# An antibody Fv against a putative pterin-4-alpha-carbinolamine dehydratase

The surface covered by this antibody Fv consists of a helix and the loop that follows it, near the N-terminus of a putative pterin-4-alpha-carbinolamine dehydratase from Pseudomonadota. All structures and outcomes here are computed predictions, untested by experiment.

Target sequence: MMDTPLTQRRCHELHGAPDHLTQARVMELIGQLHPDWKLGPHGDAIVREFRFKKFHEGMMFANAVAWVAERENHHPELRLRYNSCAVHFRTHSVGGLSENDFICAAKIDALLAG

Starting Fv: VH: QVQLQESGPGLVKPSETLSLTCTVSGFINSKDALHWVRQAPGKGLEWLGVIIGGTITYYNTPFTSRLTISVDTSKNQFSLKLSSVTAADTAVYYCARGTNFLIEHWGQGTLVTVSS VL: EIVLTQSPDFQSVTPKEKVTITCRASQSVIFALHWYQQKPDQSPKLLIKHADVLMSGIPSRFSGSGSGTDFTLTINSLEAEDAATYYCQQGYSKQPTFGQGTKLEIK

Computed backbone of the complex, before any changes:
Amino acid sequence: MMDTPLTQRRCHELHGAPDHLTQARVMELIGQLHPDWKLGPHGDAIVREFRFKKFHEGMMFANAVAWVAERENHHPELRLRYNSCAVHFRTHSVGGLSENDFICAAKIDALLAG
Amino acid sequence: QVQLQESGPGLVKPSETLSLTCTVSGFINSKDALHWVRQAPGKGLEWLGVIIGGTITYYNTPFTSRLTISVDTSKNQFSLKLSSVTAADTAVYYCARGTNFLIEHWGQGTLVTVSS
Amino acid sequence: EIVLTQSPDFQSVTPKEKVTITCRASQSVIFALHWYQQKPDQSPKLLIKHADVLMSGIPSRFSGSGSGTDFTLTINSLEAEDAATYYCQQGYSKQPTFGQGTKLEIK
């Protein structure tokens, strides 16, 4: 069954364990993201580090990420440094990763398309 | 059935640029990861680099100053240019197609010999 | 660089025997570990992706297991056509690497 592209989906209400993704599904979904996304060391998050020349560019990017997160009602952890911003998605209510983490990651990838 | 075919000269002189082309049957999709891997005679596999989505490149660290990978989607081709070659660059060169850093389909390989 | 170390380097095996090849990563690659078969004078072929997902068209006697740093390729009942060199490959980092290879020969 062909799935709708991640960027065309909307984050949805989660109901705990049924929304926890299997390892096979996680690996399928991460393959649909920009290659810089990777699993965190415990396999319960996805992370991408974005690099910039100037601090204000990272701040502007972080604000754009915030708009995606607010629209989807699904929020990352951001780590902003002088030349980088690391974006971490996980879903605490399912104890790992949910589809919402990948939907938001794909939409963040789309911010940089071009 | 995905098929990849390497082409280019089998003999390259030291200090010159090794140039190879890979023709992909069917289409090069906008999300394709297009890899180059080599294998020196009697040795193991060595990953050289990848171009993803026609624009995003990653190169194996020792090759970053010498290696260029590019795509011509209108011809369903991607290419390898490796500058300043030495005898150590003698190998079978494979082009390959996959998803990000997973390699799924391999070409048949072409031997390139670097010799005076 | 993530180094993948395979064991054994070489193995001579009798048909119908069970064969186990291991791959140890110098740091965790979680599940991003893939297995390839390369027969003499042929290009590599993907057997197993993501540690344990058998590719379509690959005989069910092949299986993969493991996570993190320790991975195993198993051939449950060896066939003559399985004489080949087997490589593991990690795709976790932006610098994919291959193991050194394991050559299987038929007794």
């Amino acid at each position: 069954m062909m799935d709708t592209p991640l960027t065309q989906r909307r984050c949805h209400e989660l109901h705990g364990a049924p929304d926890h993704l299997t390892q096979a599904r996680v690996m399928e979904l991460i393959g649909q993201l920009h290659p810089d996304w990777k699993l965190g060391p415990h396999g319960d998050a996805i992370v991408r580090e974005f690099r910039f020349k100037k601090f204000h560019e990272g701040m502007m990017f972080a604000n754009a990420v915030a708009w995606v997160a607010e629209r989807e009602n699904h929020h990352p952890e951001l780590r902003l440094r002088y030349n980088s911003c690391a974006v971490h998605f996980r879903t605490h209510s399912v104890g790992g990763l949910s589809e919402n983490d990948f939907i938001c990651a794909a939409k963040i990838d789309a911010l940089l398309a071009g | 059935q995905v098929q990849l075919q390497e082409s280019g000269p089998g003999l390259v002189k030291p200090s010159e640029t090794l140039s190879l082309t890979c023709t992909v049957s069917g289409f090069i999709n906008s999300k394709d990861a297009l890899h180059w891997v080599r294998q020196a005679p009697g040795k193991g596999l060595e990953w050289l680099g990848v171009i993803i989505g026609g624009t995003i490149t990653y190169y194996n660290t020792p090759f970053t100053s010498r290696l260029t990978i590019s795509v011509d989607t209108s011809k369903n081709q991607f290419s390898l240019k490796l500058s300043s070659v030495t005898a150590a660059d003698t190998a079978v060169y494979y082009c390959a197609r996959g998803t990000n850093f997973l390699i799924e389909h391999w070409g048949q390989g072409t031997l390139v010999t670097v010799s005076s | 660089e993530i180094v993948l170390t395979q064991s054994p380097d070489f193995q001579s095996v009798t048909p119908k025997e069970k064969v186990t090849i291991t791959c140890r990563a110098s740091q965790s690659v979680i599940f991003a570990l893939h297995w390839y078969q390369q027969k003499p004078d042929q290009s590599p072929k993907l057997l197993i992706k993501h540690a344990d997902v058998l590719m379509s068209g690959i005989p069910s006697r092949f299986s993969g297991s493991g996570s993190g740093t320790d991975f195993t390729l198993t051939i449950n009942s060896l066939e003559a056509e399985d004489a080949a060199t087997y490589y593991c490959q990690q795709g976790y980092s932006k610098q994919p690497t291959f193991g050194q290879g394991t050559k299987l020969e038929i007794k």

The prefixes H: and L: mark the binder's heavy and light chains, and target residues have no prefix. Numbering is sequential along each chain and follows no antibody scheme.

At the start, the heavy chain surrounds P35 and meets the end of the helix at G31. The light chain covers Q23 and M27 on the helix and K38, L39 and P41 in the loop, and both chains reach D36. Each round makes swaps in the baseline, the best design so far, and is judged against it.

1. H:T99H and H:N100W replace a CDR-H3 threonine that rests against G31 and an asparagine that touches P35 and hydrogen-bonds to the L33 backbone. Predicted binding is greatly reduced, and the baseline stands. The variant cannot be placed reliably on the target. The rings may be too bulky here, though neither can be blamed individually.

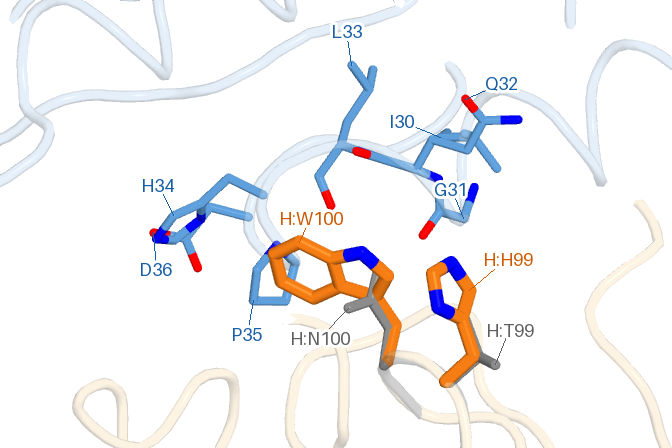
H:T99H and H:N100W are overlaid on the earlier pose near G31, L33 and P35, with old side chains gray, new ones orange and target residues blue. Here and below, any dashes link polar atoms that lie close in one sampled model; a bond that most other predictions lack is treated as absent in the text.

2. H:G53R adds a long side chain in CDR-H2, where glycine has no lasting target contact. The modelled interface improves, and this variant becomes the baseline. Arginine hydrogen-bonds to the backbone of Q32 and L33, although L:Y92 loses its packing against L39. Exposed carbonyls at the end of a helix probably suit a positively charged donor.

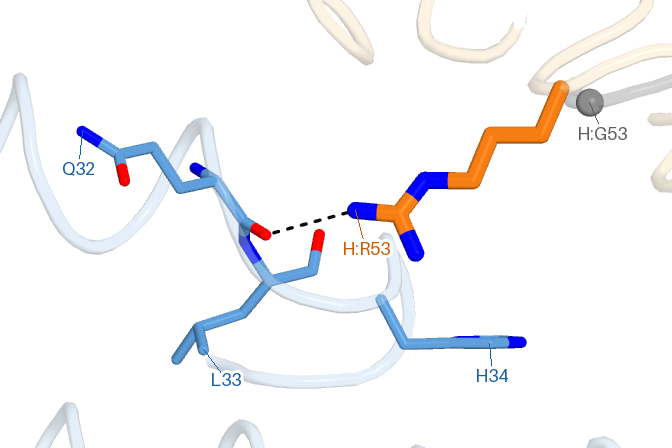
H:G53R is shown with Q32, L33 and H34.

3. H:K31S shortens a CDR-H1 lysine that grazes Q32, while L:H50T replaces a CDR-L2 histidine lying against M27. The pair is expected to hurt and is dropped. Serine makes no steady contact, threonine still meets M27, and H:R53 gains a bond to the G31 backbone. These contacts do not explain the decline.

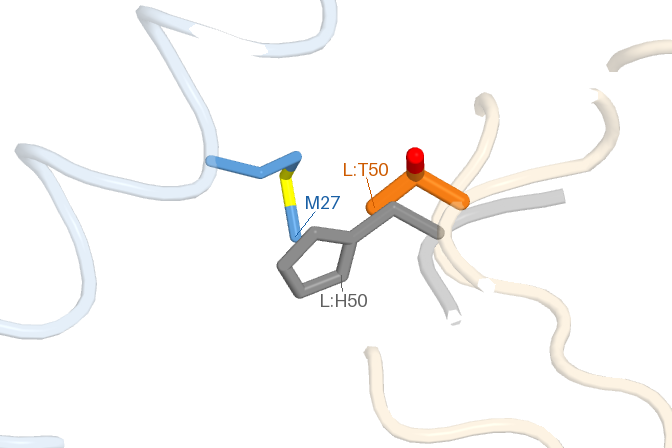
L:H50T is shown beside M27.

4. L:K94N removes a CDR-L3 lysine that lies against D36 and forms a salt bridge with it. By the model, the variant is much more likely to bind, and the swap is carried forward. Asparagine hydrogen-bonds to both D36 and K38. A neutral amide can serve acid and base alike, whereas lysine may have been repelled by K38.

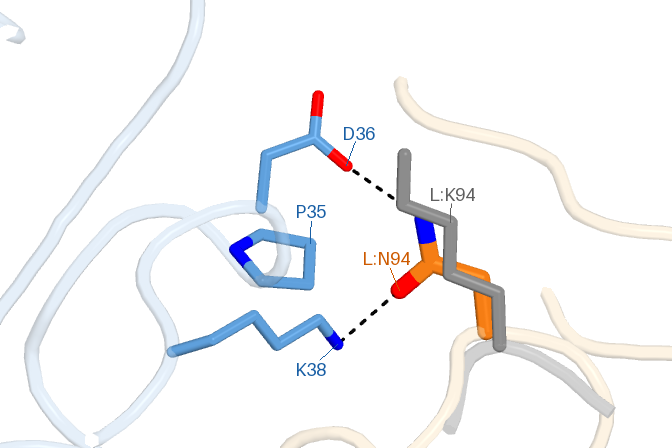
L:K94N appears with P35, D36 and K38.

5. L:A51T enlarges a CDR-L2 alanine that has no regular partner on the target. Predicted binding is essentially unchanged, so alanine stays. Threonine only brushes Q23, presumably too lightly to matter.

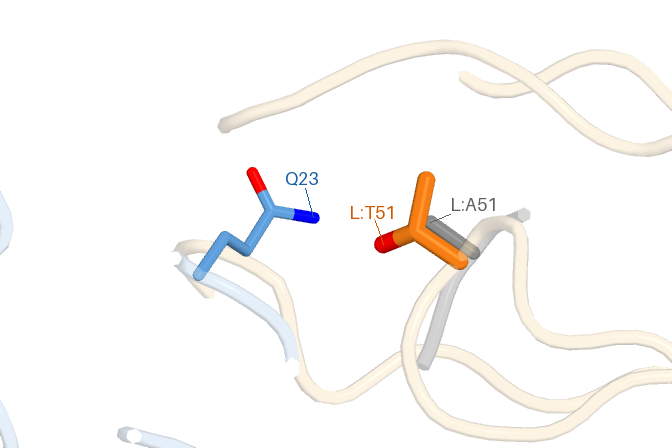
L:A51T is shown near Q23.

6. H:R53Y puts an aromatic ring in place of the arginine bonded to the L33 backbone. The modelled interface deteriorates sharply, and arginine is retained. Tyrosine also bonds to that backbone, but H:N100 loses its own bond there, L:Y92 its packing against K38, and L:N94 its bond to D36. Accommodating the rigid ring seems to disturb both chains.

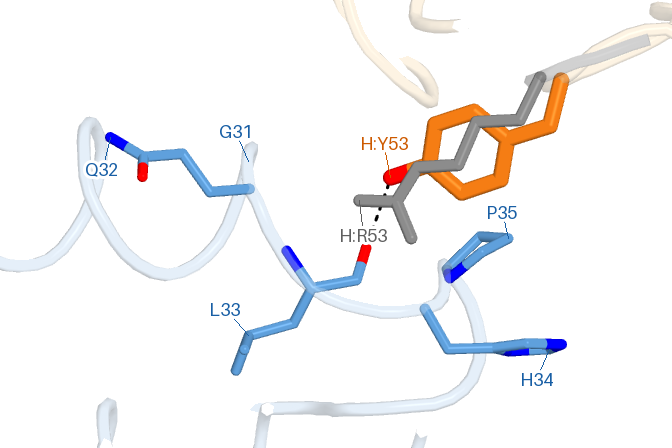
H:R53Y is drawn with the stretch from G31 to P35.

7. L:D52S changes a CDR-L2 aspartate that skims Q23, and L:Y92T replaces a CDR-L3 tyrosine that lies along K38 and hydrogen-bonds to it and to the L39 backbone. Together they are predicted to destabilize the complex, and neither is kept. Serine still skims Q23, threonine hardly reaches K38, and L:N94 loses its bonds to D36 and K38. Removal of the tyrosine is the likelier cause, though it is not isolated.

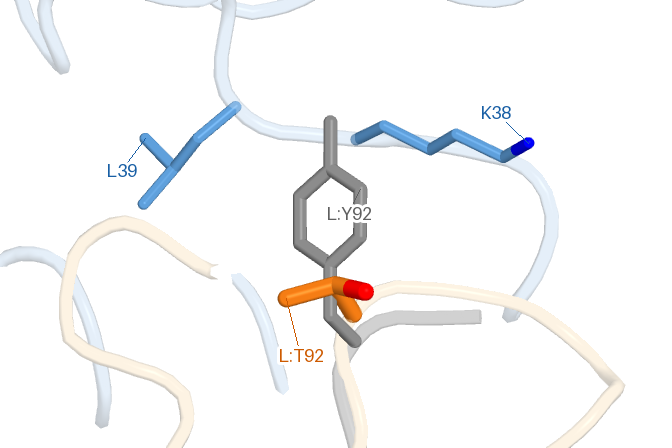
L:Y92T appears beside K38 and L39.

8. H:Y58G removes a CDR-H2 side chain that touches P35 and hydrogen-bonds to D36, while L:I30L reshapes a CDR-L1 contact with L39 and P41. The model makes this variant far less likely to bind, and it is set aside. No dependable pose emerges. Losing the ring and hydroxyl plausibly costs more than moving a methyl branch, but the effects cannot be separated.

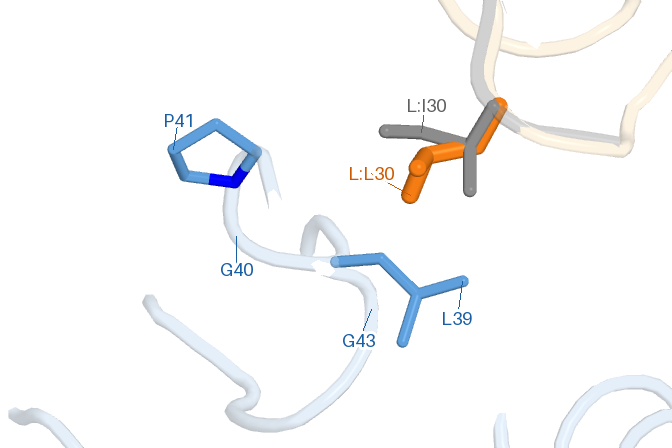
L:I30L is overlaid on the earlier pose near L39, G40, P41 and G43.

9. H:F101D substitutes an acid for the CDR-H3 ring that sits against P35. This is expected to hurt badly, so phenylalanine remains. Aspartate makes only a glancing contact with M27, H:T99 leaves G31, and H:N100 loses its bond to L33. A charged group is probably poor cover for proline, and the ring may also brace CDR-H3.

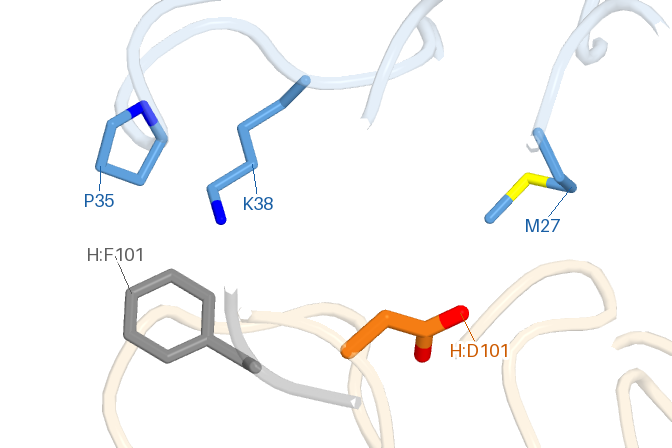
H:F101D is shown with M27, P35 and K38.

10. H:N100L exchanges the amide that meets P35 and the L33 backbone for a hydrocarbon of similar size. Predicted binding is severely reduced, and the swap is discarded. The model finds no trustworthy placement. Since leucine's side chain cannot hydrogen-bond, the result suggests that filling this space is insufficient.

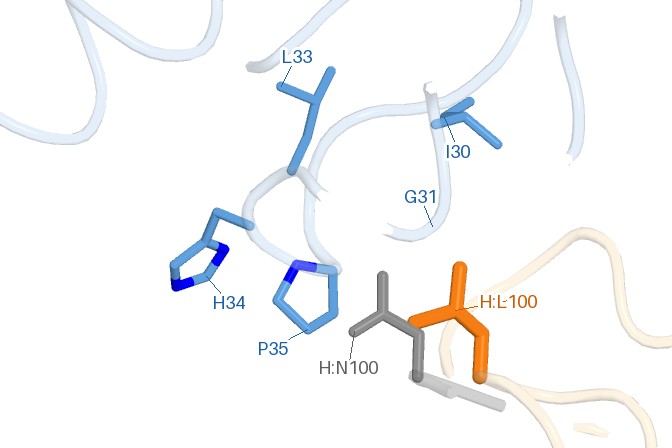
H:N100L is drawn near G31, L33 and P35.

11. H:R53V replaces the arginine that reaches the L33 backbone with a short, branched residue. It is predicted to destabilize the complex strongly, and the baseline holds. Valine has no persistent contact, although H:K31 now bonds to the Q32 backbone and H:T55 touches H34. Taken with round 6, this suggests that the position needs both flexible reach and a hydrogen-bond donor.

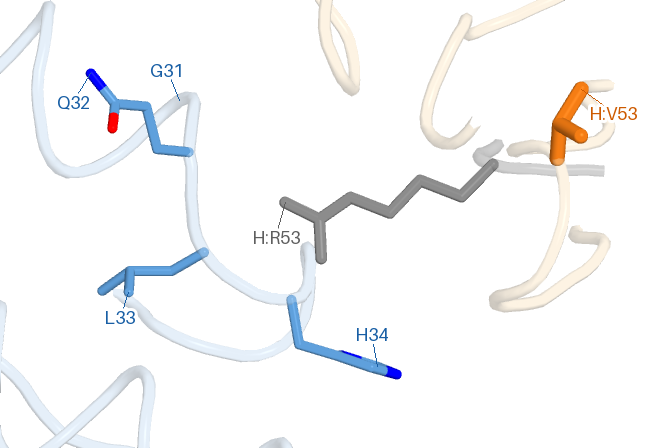
H:R53V appears with G31, Q32, L33 and H34.

12. H:N100Q lengthens the amide side chain at L33 and P35 by a methylene. The modelled interface deteriorates, so asparagine stays. Glutamine bonds to the backbone of I30, G31 and L33 and rests against G31 and P35, while H:I56 loses contact with H34. The extra length may displace neighbouring residues, offsetting the added bonds.

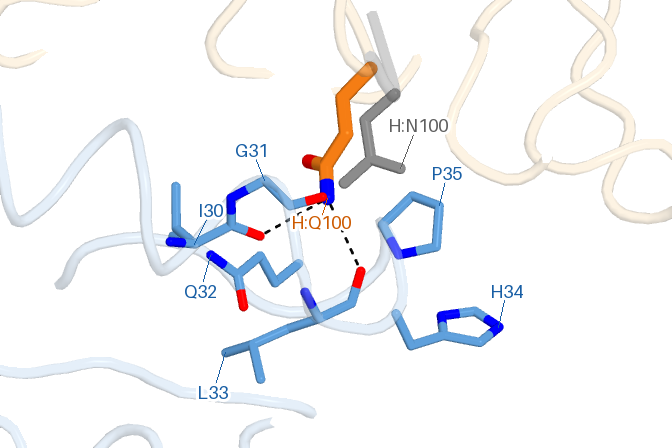
H:N100Q is shown along the stretch from I30 to P35.

13. L:I30V trims the CDR-L1 residue touching L39 and P41, and L:F31W enlarges the ring lying against Q23 and M27. Predicted binding is improved, and both swaps enter the baseline. Valine preserves the contacts of isoleucine. Tryptophan hydrogen-bonds to Q23 and spreads over Q23, V26, M27, L39 and G43, and L:Y92 regains its packing against L39. An indole spanning helix and loop is a plausible explanation, but the gain belongs to the pair.

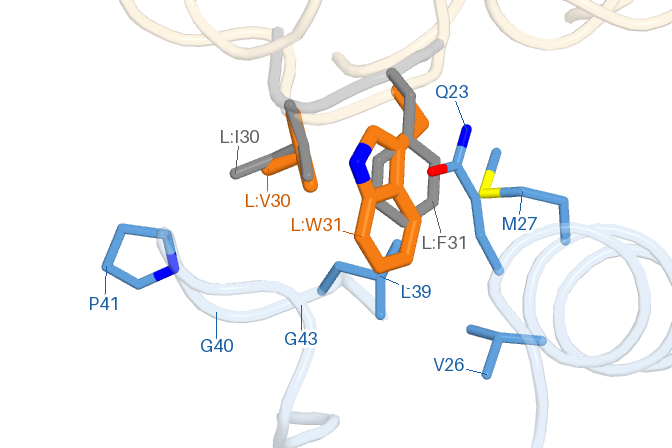
L:I30V and L:F31W appear with Q23, V26, M27, L39, P41 and G43.

14. H:N100Q is combined with L:N94S, altering one asparagine at L33 and P35 and another bonded to D36 and K38. The variant is less likely to bind, by the model, and is not adopted. Glutamine repeats its contacts from round 12, while serine merely grazes K38. Serine is probably too short to link the charged residues, though glutamine alone could account for a decline.

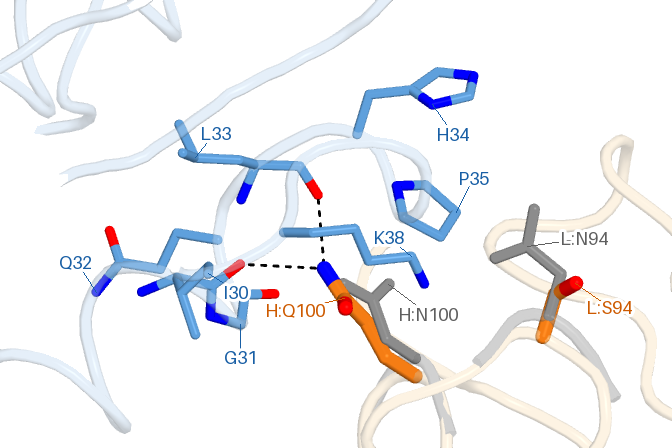
H:N100Q and L:N94S are drawn with I30 through P35 and with K38.

15. H:T99S takes a methyl group from the residue against G31, and L:H50F replaces the histidine against M27. The combination is expected to hurt greatly and is dropped. Serine and H:N100 gain bonds to the G31 backbone, while phenylalanine touches M27 and makes a backbone hydrogen bond with Q23. The contacts offer no clear reason for so large a loss.

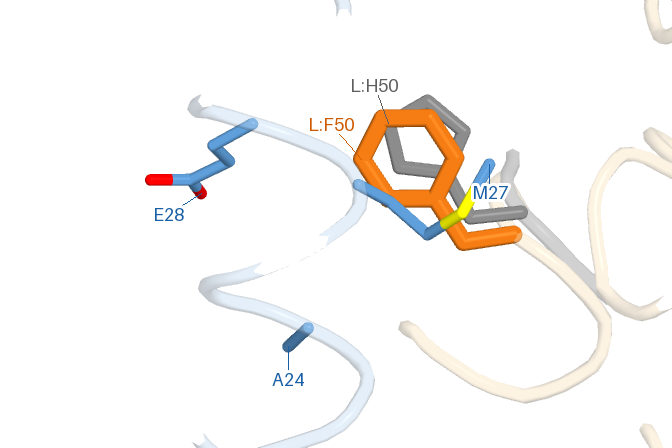
L:H50F is shown near A24, M27 and E28.

16. H:K31V changes a lysine that now has no steady contact, and L:H50M puts a flexible thioether in place of the histidine at M27. The modelled interface deteriorates markedly, leaving the baseline as it is. Valine stays clear of the target and methionine meets M27, but H:T99 leaves G31, and the bonds from H:N100 to L33 and L:W31 to Q23 disappear. Either swap may shift how the Fv sits.

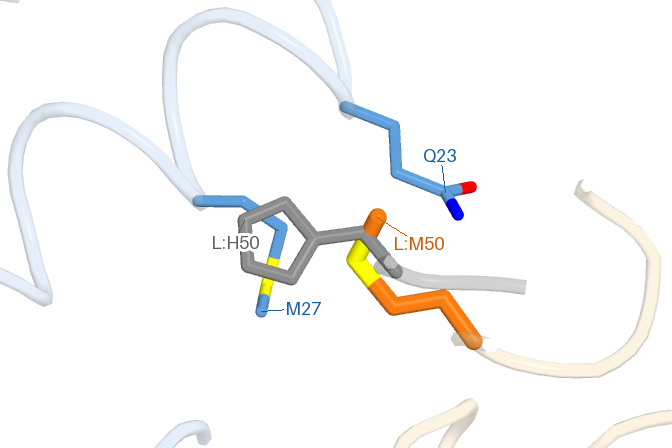
L:H50M appears beside Q23 and M27.

The best design in the series is the variant from round 13, which carries H:G53R, L:I30V, L:F31W and L:K94N. Its interface is modelled with confidence, and its predicted binding is greatly improved over the start.

Final Fv: VH: QVQLQESGPGLVKPSETLSLTCTVSGFINSKDALHWVRQAPGKGLEWLGVIIRGTITYYNTPFTSRLTISVDTSKNQFSLKLSSVTAADTAVYYCARGTNFLIEHWGQGTLVTVSS VL: EIVLTQSPDFQSVTPKEKVTITCRASQSVVWALHWYQQKPDQSPKLLIKHADVLMSGIPSRFSGSGSGTDFTLTINSLEAEDAATYYCQQGYSNQPTFGQGTKLEIK

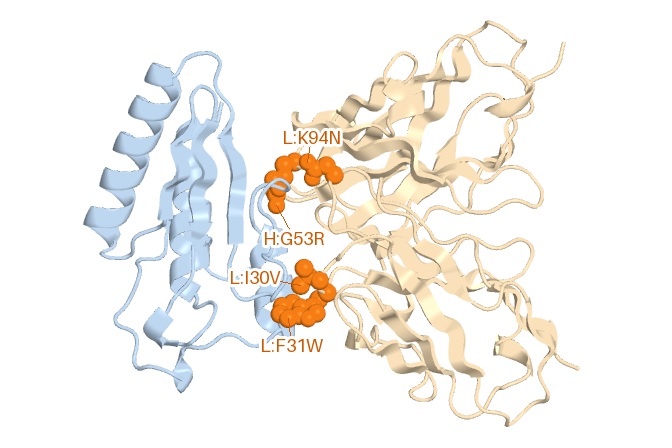
The whole final complex has the target in pale blue and the binder in pale orange, with side chains that differ from the start as orange spheres.

For this target, the predictions favor a nonpolar enclosure of P35 by H:I52, H:I56, H:Y58 and H:F101, with H:Y58 also bonding to D36. At the end of the helix they favor hydrogen-bond donors of suitable length, a long arginine at H:53 and a compact asparagine at H:100, alongside the small H:T99. In the light chain they favor a neutral amide at L:94 for D36 and K38, tyrosine at L:92 along K38 and L39, and valine paired with tryptophan at L:30 and L:31 across helix and loop. Histidine is the prudent choice at L:50, although its replacements appear only alongside other swaps.

The predictions argue against an acid at H:101, a longer or nonpolar side chain at H:100, and a rigid ring or short hydrocarbon at H:53. They also caution against judging a swap by its hydrogen bonds or salt bridges alone, since a side chain must suit the neighbouring residues as well as its direct partner.